# A nanobody against a roadblock-type dynein light chain

The starting design is a nanobody that sets all three CDR loops against dynein light chain roadblock-type 2-like, a protein of the echidna Tachyglossus aculeatus. No binding was measured: every structure and outcome here is a computed prediction. Residues are numbered sequentially along each chain, not by an antibody scheme.

Target sequence: MTARTLRRLWFHRRVVGVMVISADGTPIKKNLLYPATVQYAKHLHHLIELAQYAVKEFNPQDALNLLRIATEKYEILVIPAKEYLLVVLQDPYD

Starting nanobody: EVQLVESGGGLVQPGGSLRLSCTTSTSISRFIFMGWYRQAPGKQRELVASIFSGGNTIYADSMKGRFTISRDNARNTVFLEMNNLTTEDTAVYYCNAFSVEDPDSYEDYWGQGTQVTVSS

This is the structural model for those sequences.
């Protein structure tokens, strides 16, 4: 993912939360409008691992850039990095 | 080198008010968010308030209605207005700024802290 693409994601007016999740699924930075528990962070960690695996199974030369989960309350964007996951919460209602 | 400098801490009586300031050595528009954390003796550092680059704010539940975060982009400064203070608000308050310029690394900057003491 390019720095330009990342800036468009981060500086969107609807961003209401950020979380950094370590490689073992533990939150290491939380700045969230909606509290996340350890179980939610571990669930997102497992989900991203499966998605990364599926993308590699389809094409070993490809990589997952972003997983977007839309719920009735908000959108969760999960961005895989080498040593962690970046999680962005966006408010779907403006 | 990014530097965050807090000011405005001090001693205040219960029911009083303080305004904390945090000035950065760079444009605050480069950060995804800036905010305030606090740490009381023997406790873990906790989020107080933050402001995202898009202008959205969040507050810890115990601070809602009493604290207000704001910013002045031209002065590279973020403020925390603290009203109706109680002894439970006594802590070191830290300015925090967070950025991601490379997807594989993030930057988590902290000031040295400013003491807020609420006592009669």
């Amino acid at each position: 993912m390019t720095a330009r693409t990342l800036r468009r994601l981060w500086f969107h007016r609807r961003v209401v939360g950020v979380m950094v999740i370590s490689a073992d699924g533990t939150p290491i930075k939380k700045n969230l409008l909606y509290p996340a528990t350890v179980q939610y962070a571990k669930h997102l960690h497992h989900l991203i691992e499966l998605a990364q695996y599926a993308v590699k199974e389809f094409n070993p030369q490809d990589a997952l850039n972003l997983l977007r989960i839309a719920t009735e309350k908000y959108e969760i964007l999960v961005i895989p990095a080498k040593e962690y996951l970046l999680v962005v919460l966006q408010d779907p209602y403006d | 080198e990014v530097q965050l400098v807090e000011s405005g801490g001090g001693l205040v009586q219960p029911g009083g008010s303080l305004r904390l300031s945090c000035t950065t050595s760079t444009s605050i528009s480069r950060f995804i968010f800036m905010g305030w954390y606090r740490q009381a003796p023997g406790k873990q550092r906790e989020l107080v308030a933050s402001i995202f680059s898009g202008g959205n704010t969040i507050y810890a539940d115990s601070m809602k209605g009493r604290f207000t975060i704001s910013r002045d982009n031209a002065r590279n400064t973020v403020f925390l207005e603290m009203n109706n203070l109680t002894t439970e608000d006594t802590a070191v308050y830290y300015c925090n700024a967070f950025s991601v310029e490379d997807p594989d690394s993030y930057e988590d900057y902290w000031g040295q802290g400013t003491q807020v003491t609420v006592s009669s």

In CDR1, I32 rests on the target's helical W10, and F33 on its strand residues V18, K29 and N31. In CDR2, F52 covers target V15 to G17, and S50 hydrogen-bonds to target N31. CDR3 lays F98, V100 and Y106 across target L6, V20, Y84 and L86, while D108 forms a salt bridge with target K29. Each variant is built on the running best, initially this design, and compared with it.

## The CDR2 and CDR3 footprints

N56L/D104P is predicted to improve binding and becomes the running best. N56 hydrogen-bonds to the backbone of target R13 and V15; leucine gives that up, stays on target V16 and reaches target L33. Proline trades the aspartate's contact with target K82 for a backbone hydrogen bond to target Y84. Extra nonpolar contact or a stiffer CDR3 could explain the gain, but neither edit is tested alone.

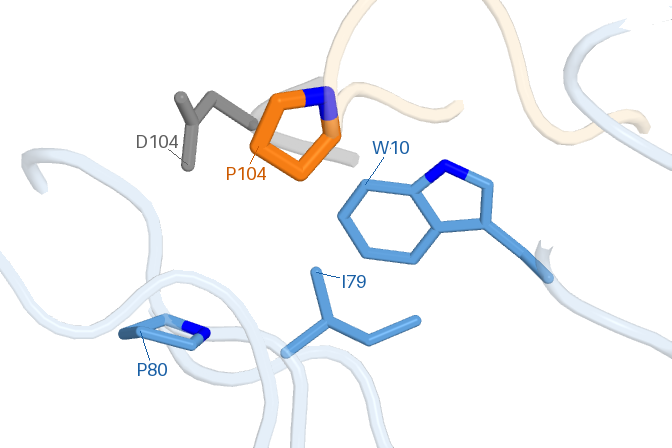
D104P near target W10, I79 and P80, old binder laid onto the new pose, with the old side chain gray, the new one orange and target residues blue. The close-ups each come from a single predicted structure, whose polar contacts are dashed; some don't hold up in repeat predictions, and the text doesn't count them.

With R30K/S50G, predicted affinity is much lower. R30 only grazes target R7, and lysine finds no stable partner. Glycine removes the hydroxyl that bonds to target N31, plausibly the costlier loss, although binder Y37 picks up a bond to that residue.

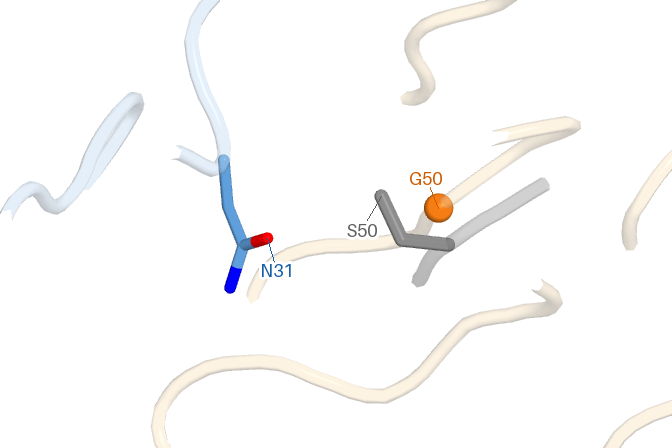
S50G beside target N31.

F52A/G55T/P104V/Y106K makes the modelled interaction far weaker. The nanobody adopts a different pose, with T55 against target L6 and R8, K106 on target I28, and V104 without steady contact. Removing the rings that cover target V15 to G17, V20 and Y84 may undo the original fit, though the edits cannot be separated.

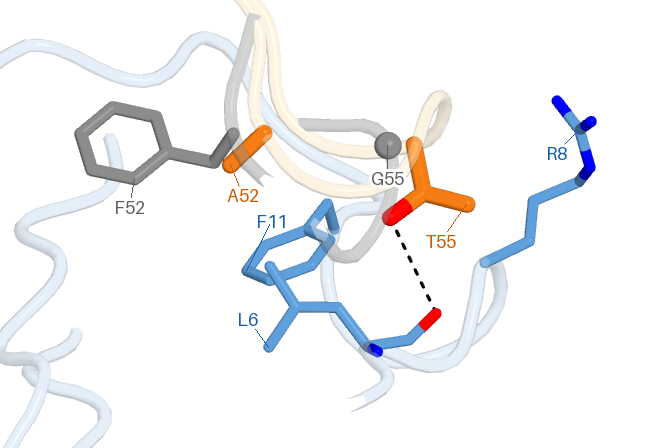
F52A and G55T with target L6, R8 and F11, old binder laid onto the new pose.

## CDR1 and the contact with target Y84

I32L/S105D leaves predicted affinity about the same, and the running best stands. Leucine adds target W10 and V18 to the isoleucine's contact with V15, but binder F52 slips off target V16 and G17, so gains and losses may cancel. Serine and aspartate alike merely brush target Y84.

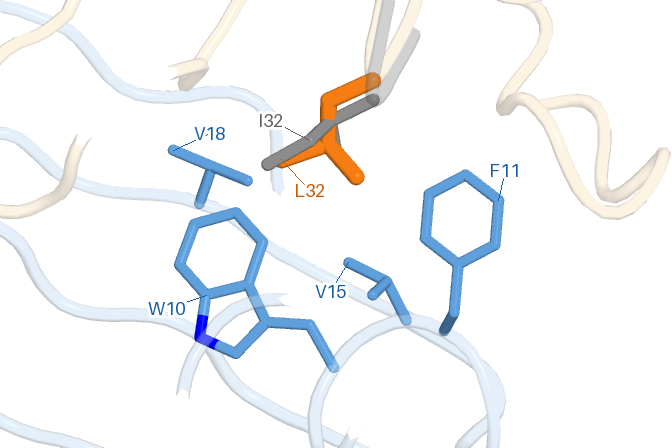
I32L among target W10, F11, V15 and V18.

P104D/S105G is predicted to be harmful. D104 keeps the backbone hydrogen bond to target Y84, and G105 adds another, so these contacts do not explain the decline. Exchanging proline and serine for aspartate and glycine may leave the loop too flexible.

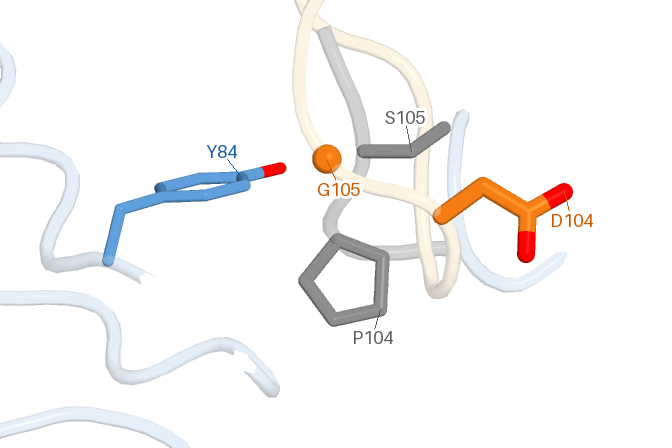
P104D and S105G beside target Y84, old binder laid onto the new pose.

For I32L/F33A, the modelled interaction gets weaker. Residue 32 moves from target V15 to V18, while alanine loses the phenylalanine's packing on target V18 and hardly reaches N31. Since I32L is tolerated alongside S105D, the missing bulk at 33 is the likelier cause.

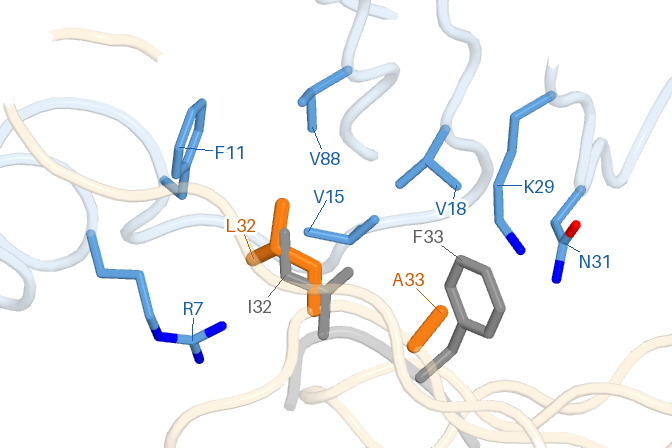
I32L and F33A with target residues including V15, V18, K29 and N31.

## The CDR2 turn and the target helix

S50H/G54Y is predicted to impair binding severely. Histidine fails to keep the serine's bond to target N31. Tyrosine, replacing a glycine that skims target R14, bonds to the backbone of target V15, but the pose shifts and F52, L56 and I58 each lose contact. The larger residues may not fit the original arrangement.

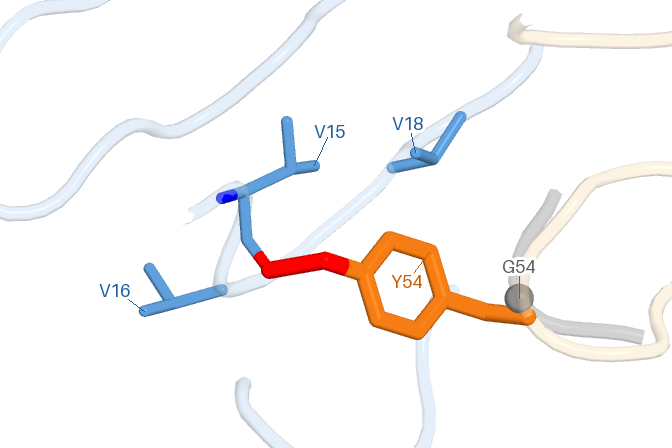
G54Y with target V15, V16 and V18, old binder laid onto the new pose.

Predicted affinity is lower with R30W/D102V. W30 makes a backbone hydrogen bond to target R7, which the arginine scarcely meets, and residue 102 moves from target A3 to L6. The contacts offer no clear cause, though an acid may suit the start of this arginine-rich helix better than valine.

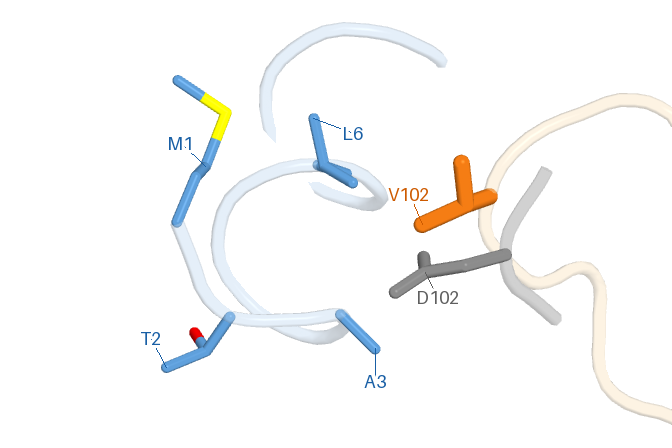
D102V near target M1, T2, A3 and L6.

R30L/F33S/D102R/S105K is also predicted to impair binding. Serine hydrogen-bonds to target N31 but gives up the ring's packing on V18, and R102 leaves target A3. Positions 30 and 105 remain marginal. Lost packing and added positive charge near a basic helix are both possible causes.

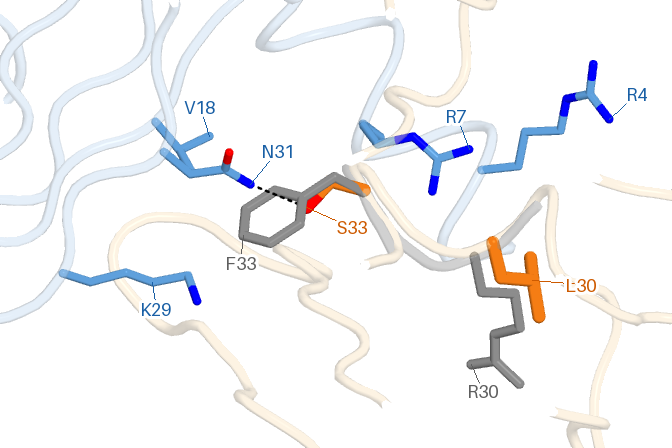
F33S and R30L with target R4, R7, V18, K29 and N31.

G54K/G55E lowers predicted affinity sharply. Both glycines lie lightly against target R14; after the edits the nanobody sits differently, with E55 on target R7 and R8 and K54 without a lasting partner. Glycine permits backbone angles that other residues resist, and this turn may depend on them.

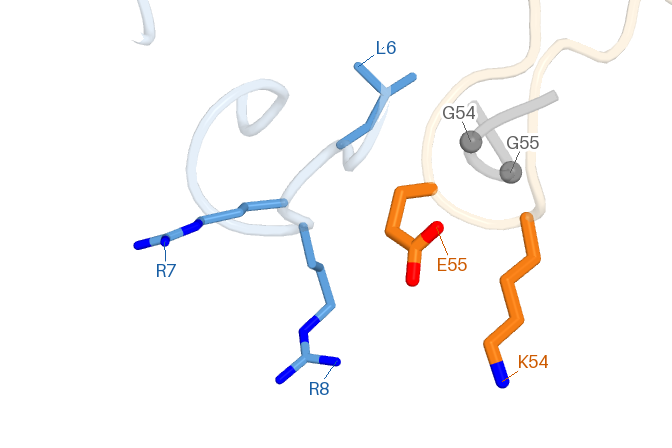
G55E and G54K with target L6, R7 and R8, old binder laid onto the new pose.

## The target's loops and charged residues

Under S53A/L56V/I58S/Y106F, the modelled interaction gets stronger, and all four edits are carried forward. Where S53 has no steady contact, A53 pairs backbone to backbone with target V15. Residue 56 moves from target V16 and L33 to R14, and S58 keeps target L33 while releasing target L32. F106 holds target V20 and Y84 as tyrosine does. Smaller side chains may let CDR2 settle closer, though no single edit can be credited.

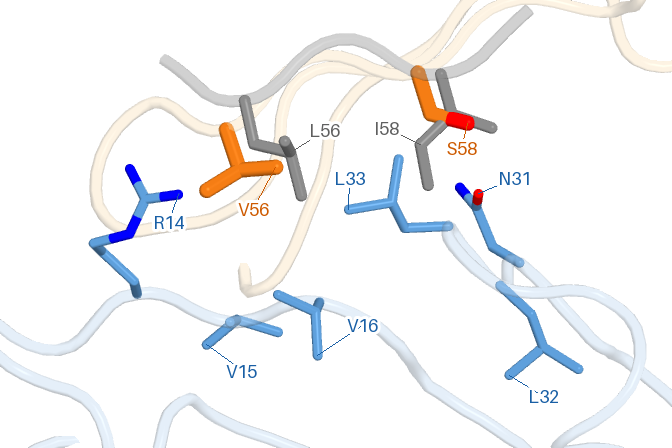
L56V and I58S with target R14, V15, V16, N31, L32 and L33.

S58Y/D108Y is predicted to be very harmful. No reliable pose emerges, so the new contacts are unknown. The edits remove the salt bridge from D108 to target K29 and put a large ring where serine meets target L33; either could be responsible.

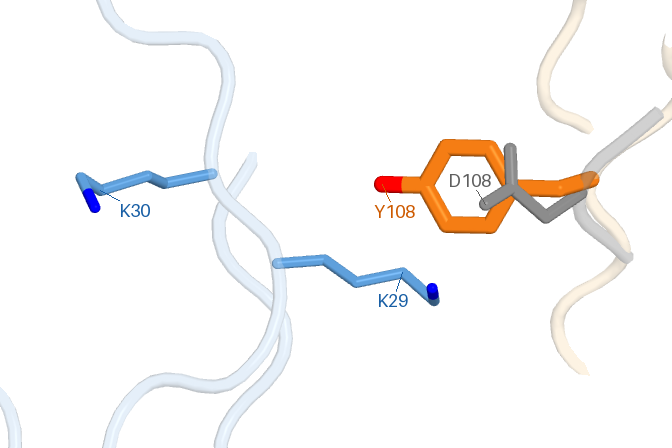
D108Y near target K29 and K30.

With I32V/E101G, predicted affinity falls steeply. In the running best, I32 touches target W10, V18 and V88, whereas the shorter valine reaches only W10. Glycine abolishes the salt bridge from E101 to target R7. Both losses probably matter, and A53 also loses its backbone bond.

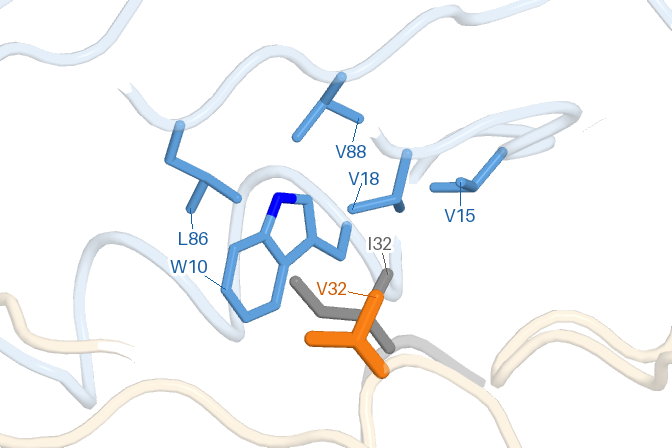
I32V among target W10, V15, V18, L86 and V88.

S58F/S105M leaves the modelled interaction much weaker. F58 adds target L32 to its contact with target L33, while M105 loses the serine's faint touch on target A81, and F106 leaves target V20. These changes hardly account for so large a drop, but both variants with a ring at 58 fare badly, suggesting limited room.

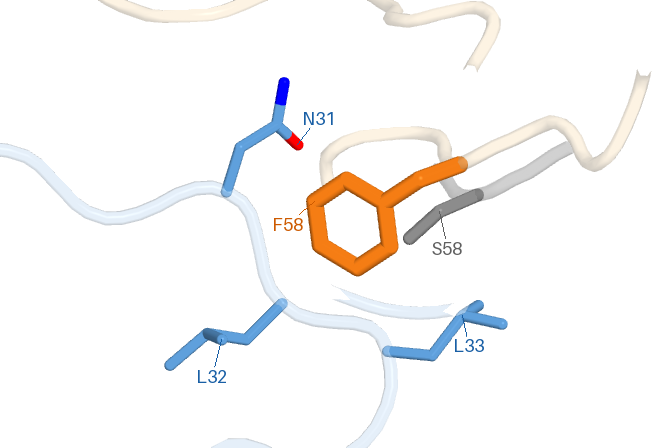
S58F beside target N31, L32 and L33.

## The hydrophobic surface from W10 to V88

I32A/F33D is predicted to impair binding greatly. Alanine keeps target W10 but cannot reach V18 or V88. Aspartate replaces packing on target V18, K29 and N31 with a hydrogen bond to N31. As with serine here, a polar bond seems a poor substitute for nonpolar cover.

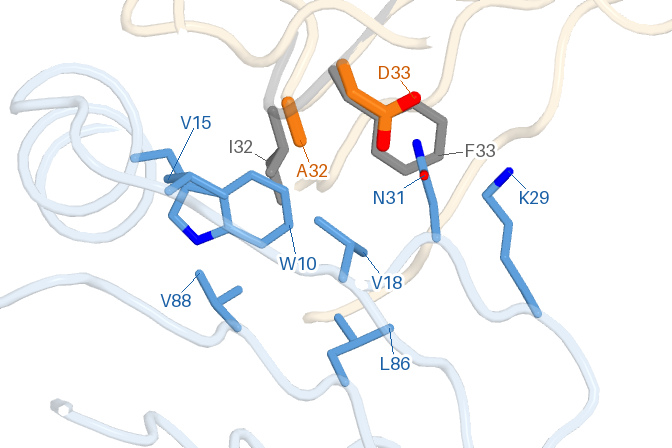
I32A and F33D with target residues including W10, V18, N31 and V88.

Predicted affinity is far lower for P104S/F106V. Proline and serine both make only glancing contacts, but valine barely reaches target V20 and abandons Y84, where the phenylalanine rests. The lost ring is the more visible cause, though a looser loop may contribute.

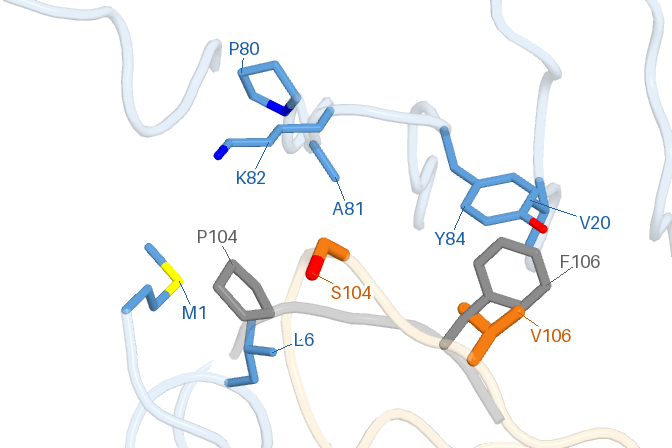
F106V and P104S with target residues including V20, A81 and Y84.

I32L/F33L is predicted to be helpful and gives a new running best. Binder L32 keeps target W10, V18 and V88 and adds V15 and L86. Binder L33 retains target V18 and N31 while releasing K29, which now bonds to binder N96. Framework Y37 and L47 engage target N31. Because I32L brings no net gain in earlier pairings, its value may depend on its neighbours.

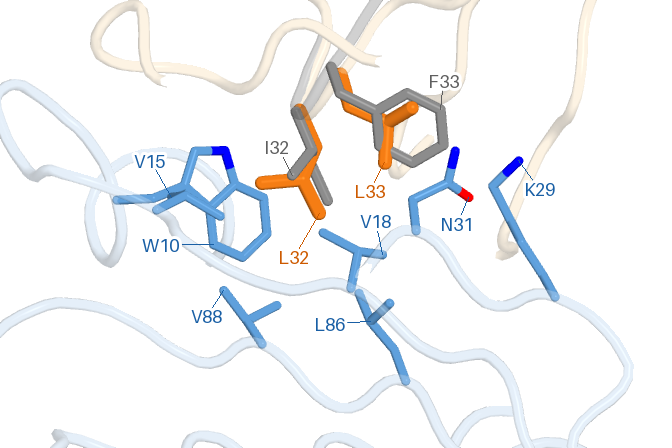
I32L and F33L with target W10, V15, V18, K29, N31, L86 and V88.

With L32I/D102N, the modelled interaction gets far weaker. Isoleucine, branched closer to the backbone, loses target V15 and L86. Asparagine touches target T2 and A3 but lacks the aspartate's hydrogen bond to the A3 backbone, and binder V100 loses hold of the helix. Both shape and charge may contribute.

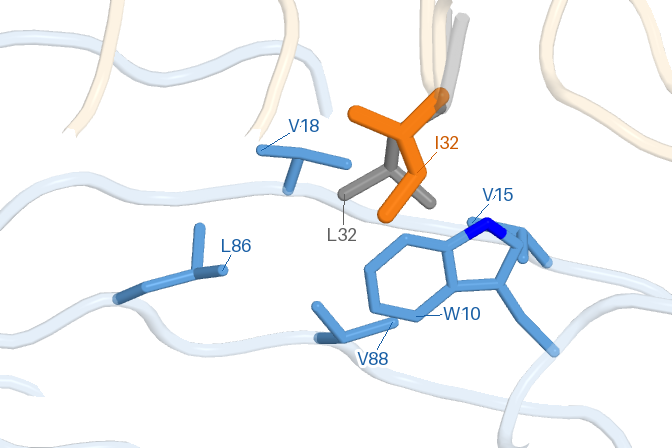
L32I among target W10, V15, V18, L86 and V88.

R30N/L33F/F52I/F106Y is predicted to be strongly harmful. N30 removes a like-charge approach to target R7, and I52 keeps the phenylalanine's partners. However, F33 trades target V18 for K29, and Y106 retains only target Y84, where F106 also contacts I79, A81, L85 and L86. Thinner hydrophobic packing is a plausible explanation.

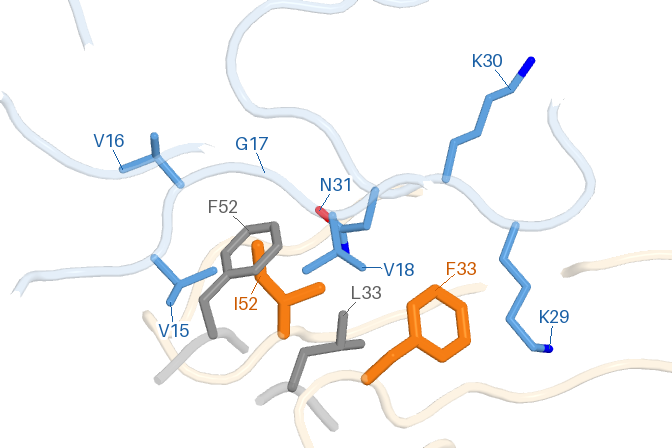
F52I and L33F with target V15 to V18 and K29 to N31.

## What this target wants from a binder

The best design overall is the one formed by I32L/F33L, and it differs from the start by I32L/F33L/S53A/N56V/I58S/D104P/Y106F. Its predicted affinity is much higher than the start's, and its interface is modelled with confidence.

Final nanobody: EVQLVESGGGLVQPGGSLRLSCTTSTSISRFLLMGWYRQAPGKQRELVASIFAGGVTSYADSMKGRFTISRDNARNTVFLEMNNLTTEDTAVYYCNAFSVEDPPSFEDYWGQGTQVTVSS

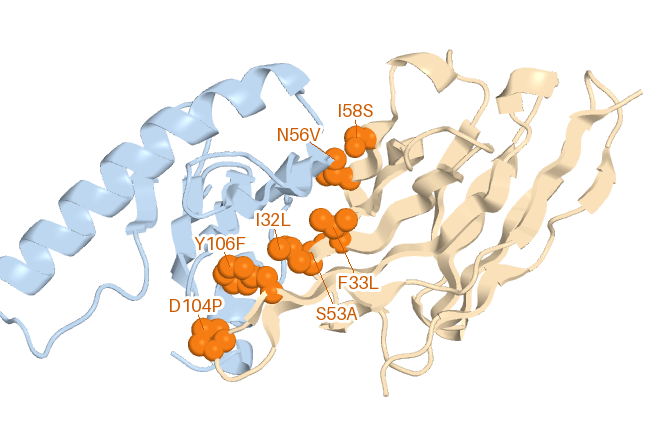
The final complex, target pale blue and binder pale orange, with side chains that differ from the start as orange spheres.

The predictions favor broad nonpolar cover of the target's strands and adjoining helix. Leucines at binder 32 and 33 serve the patch around target W10, V18 and V88. F52 covers target V15 to V18, F98 and V100 span target V20, L86 and L6, and F106 sits by target I79 and Y84. F98 and V100 are never edited, so their role is inferred from contacts alone.

Around this core, the favored design keeps S50 bonded to target N31, with acids at 101, 102 and 108 facing target R7, the A3 backbone and K29. It has compact residues at 53, 56 and 58, glycines at 54 and 55, and proline at 104.

The predictions disfavor small or polar residues at 33, shortened side chains at 32, rings at 58, substitutions in the glycine turn, loss of the ring at 52 or 106, and removal of the CDR3 acids. Since every variant combines edits, these preferences are firmer as a pattern than at any one position.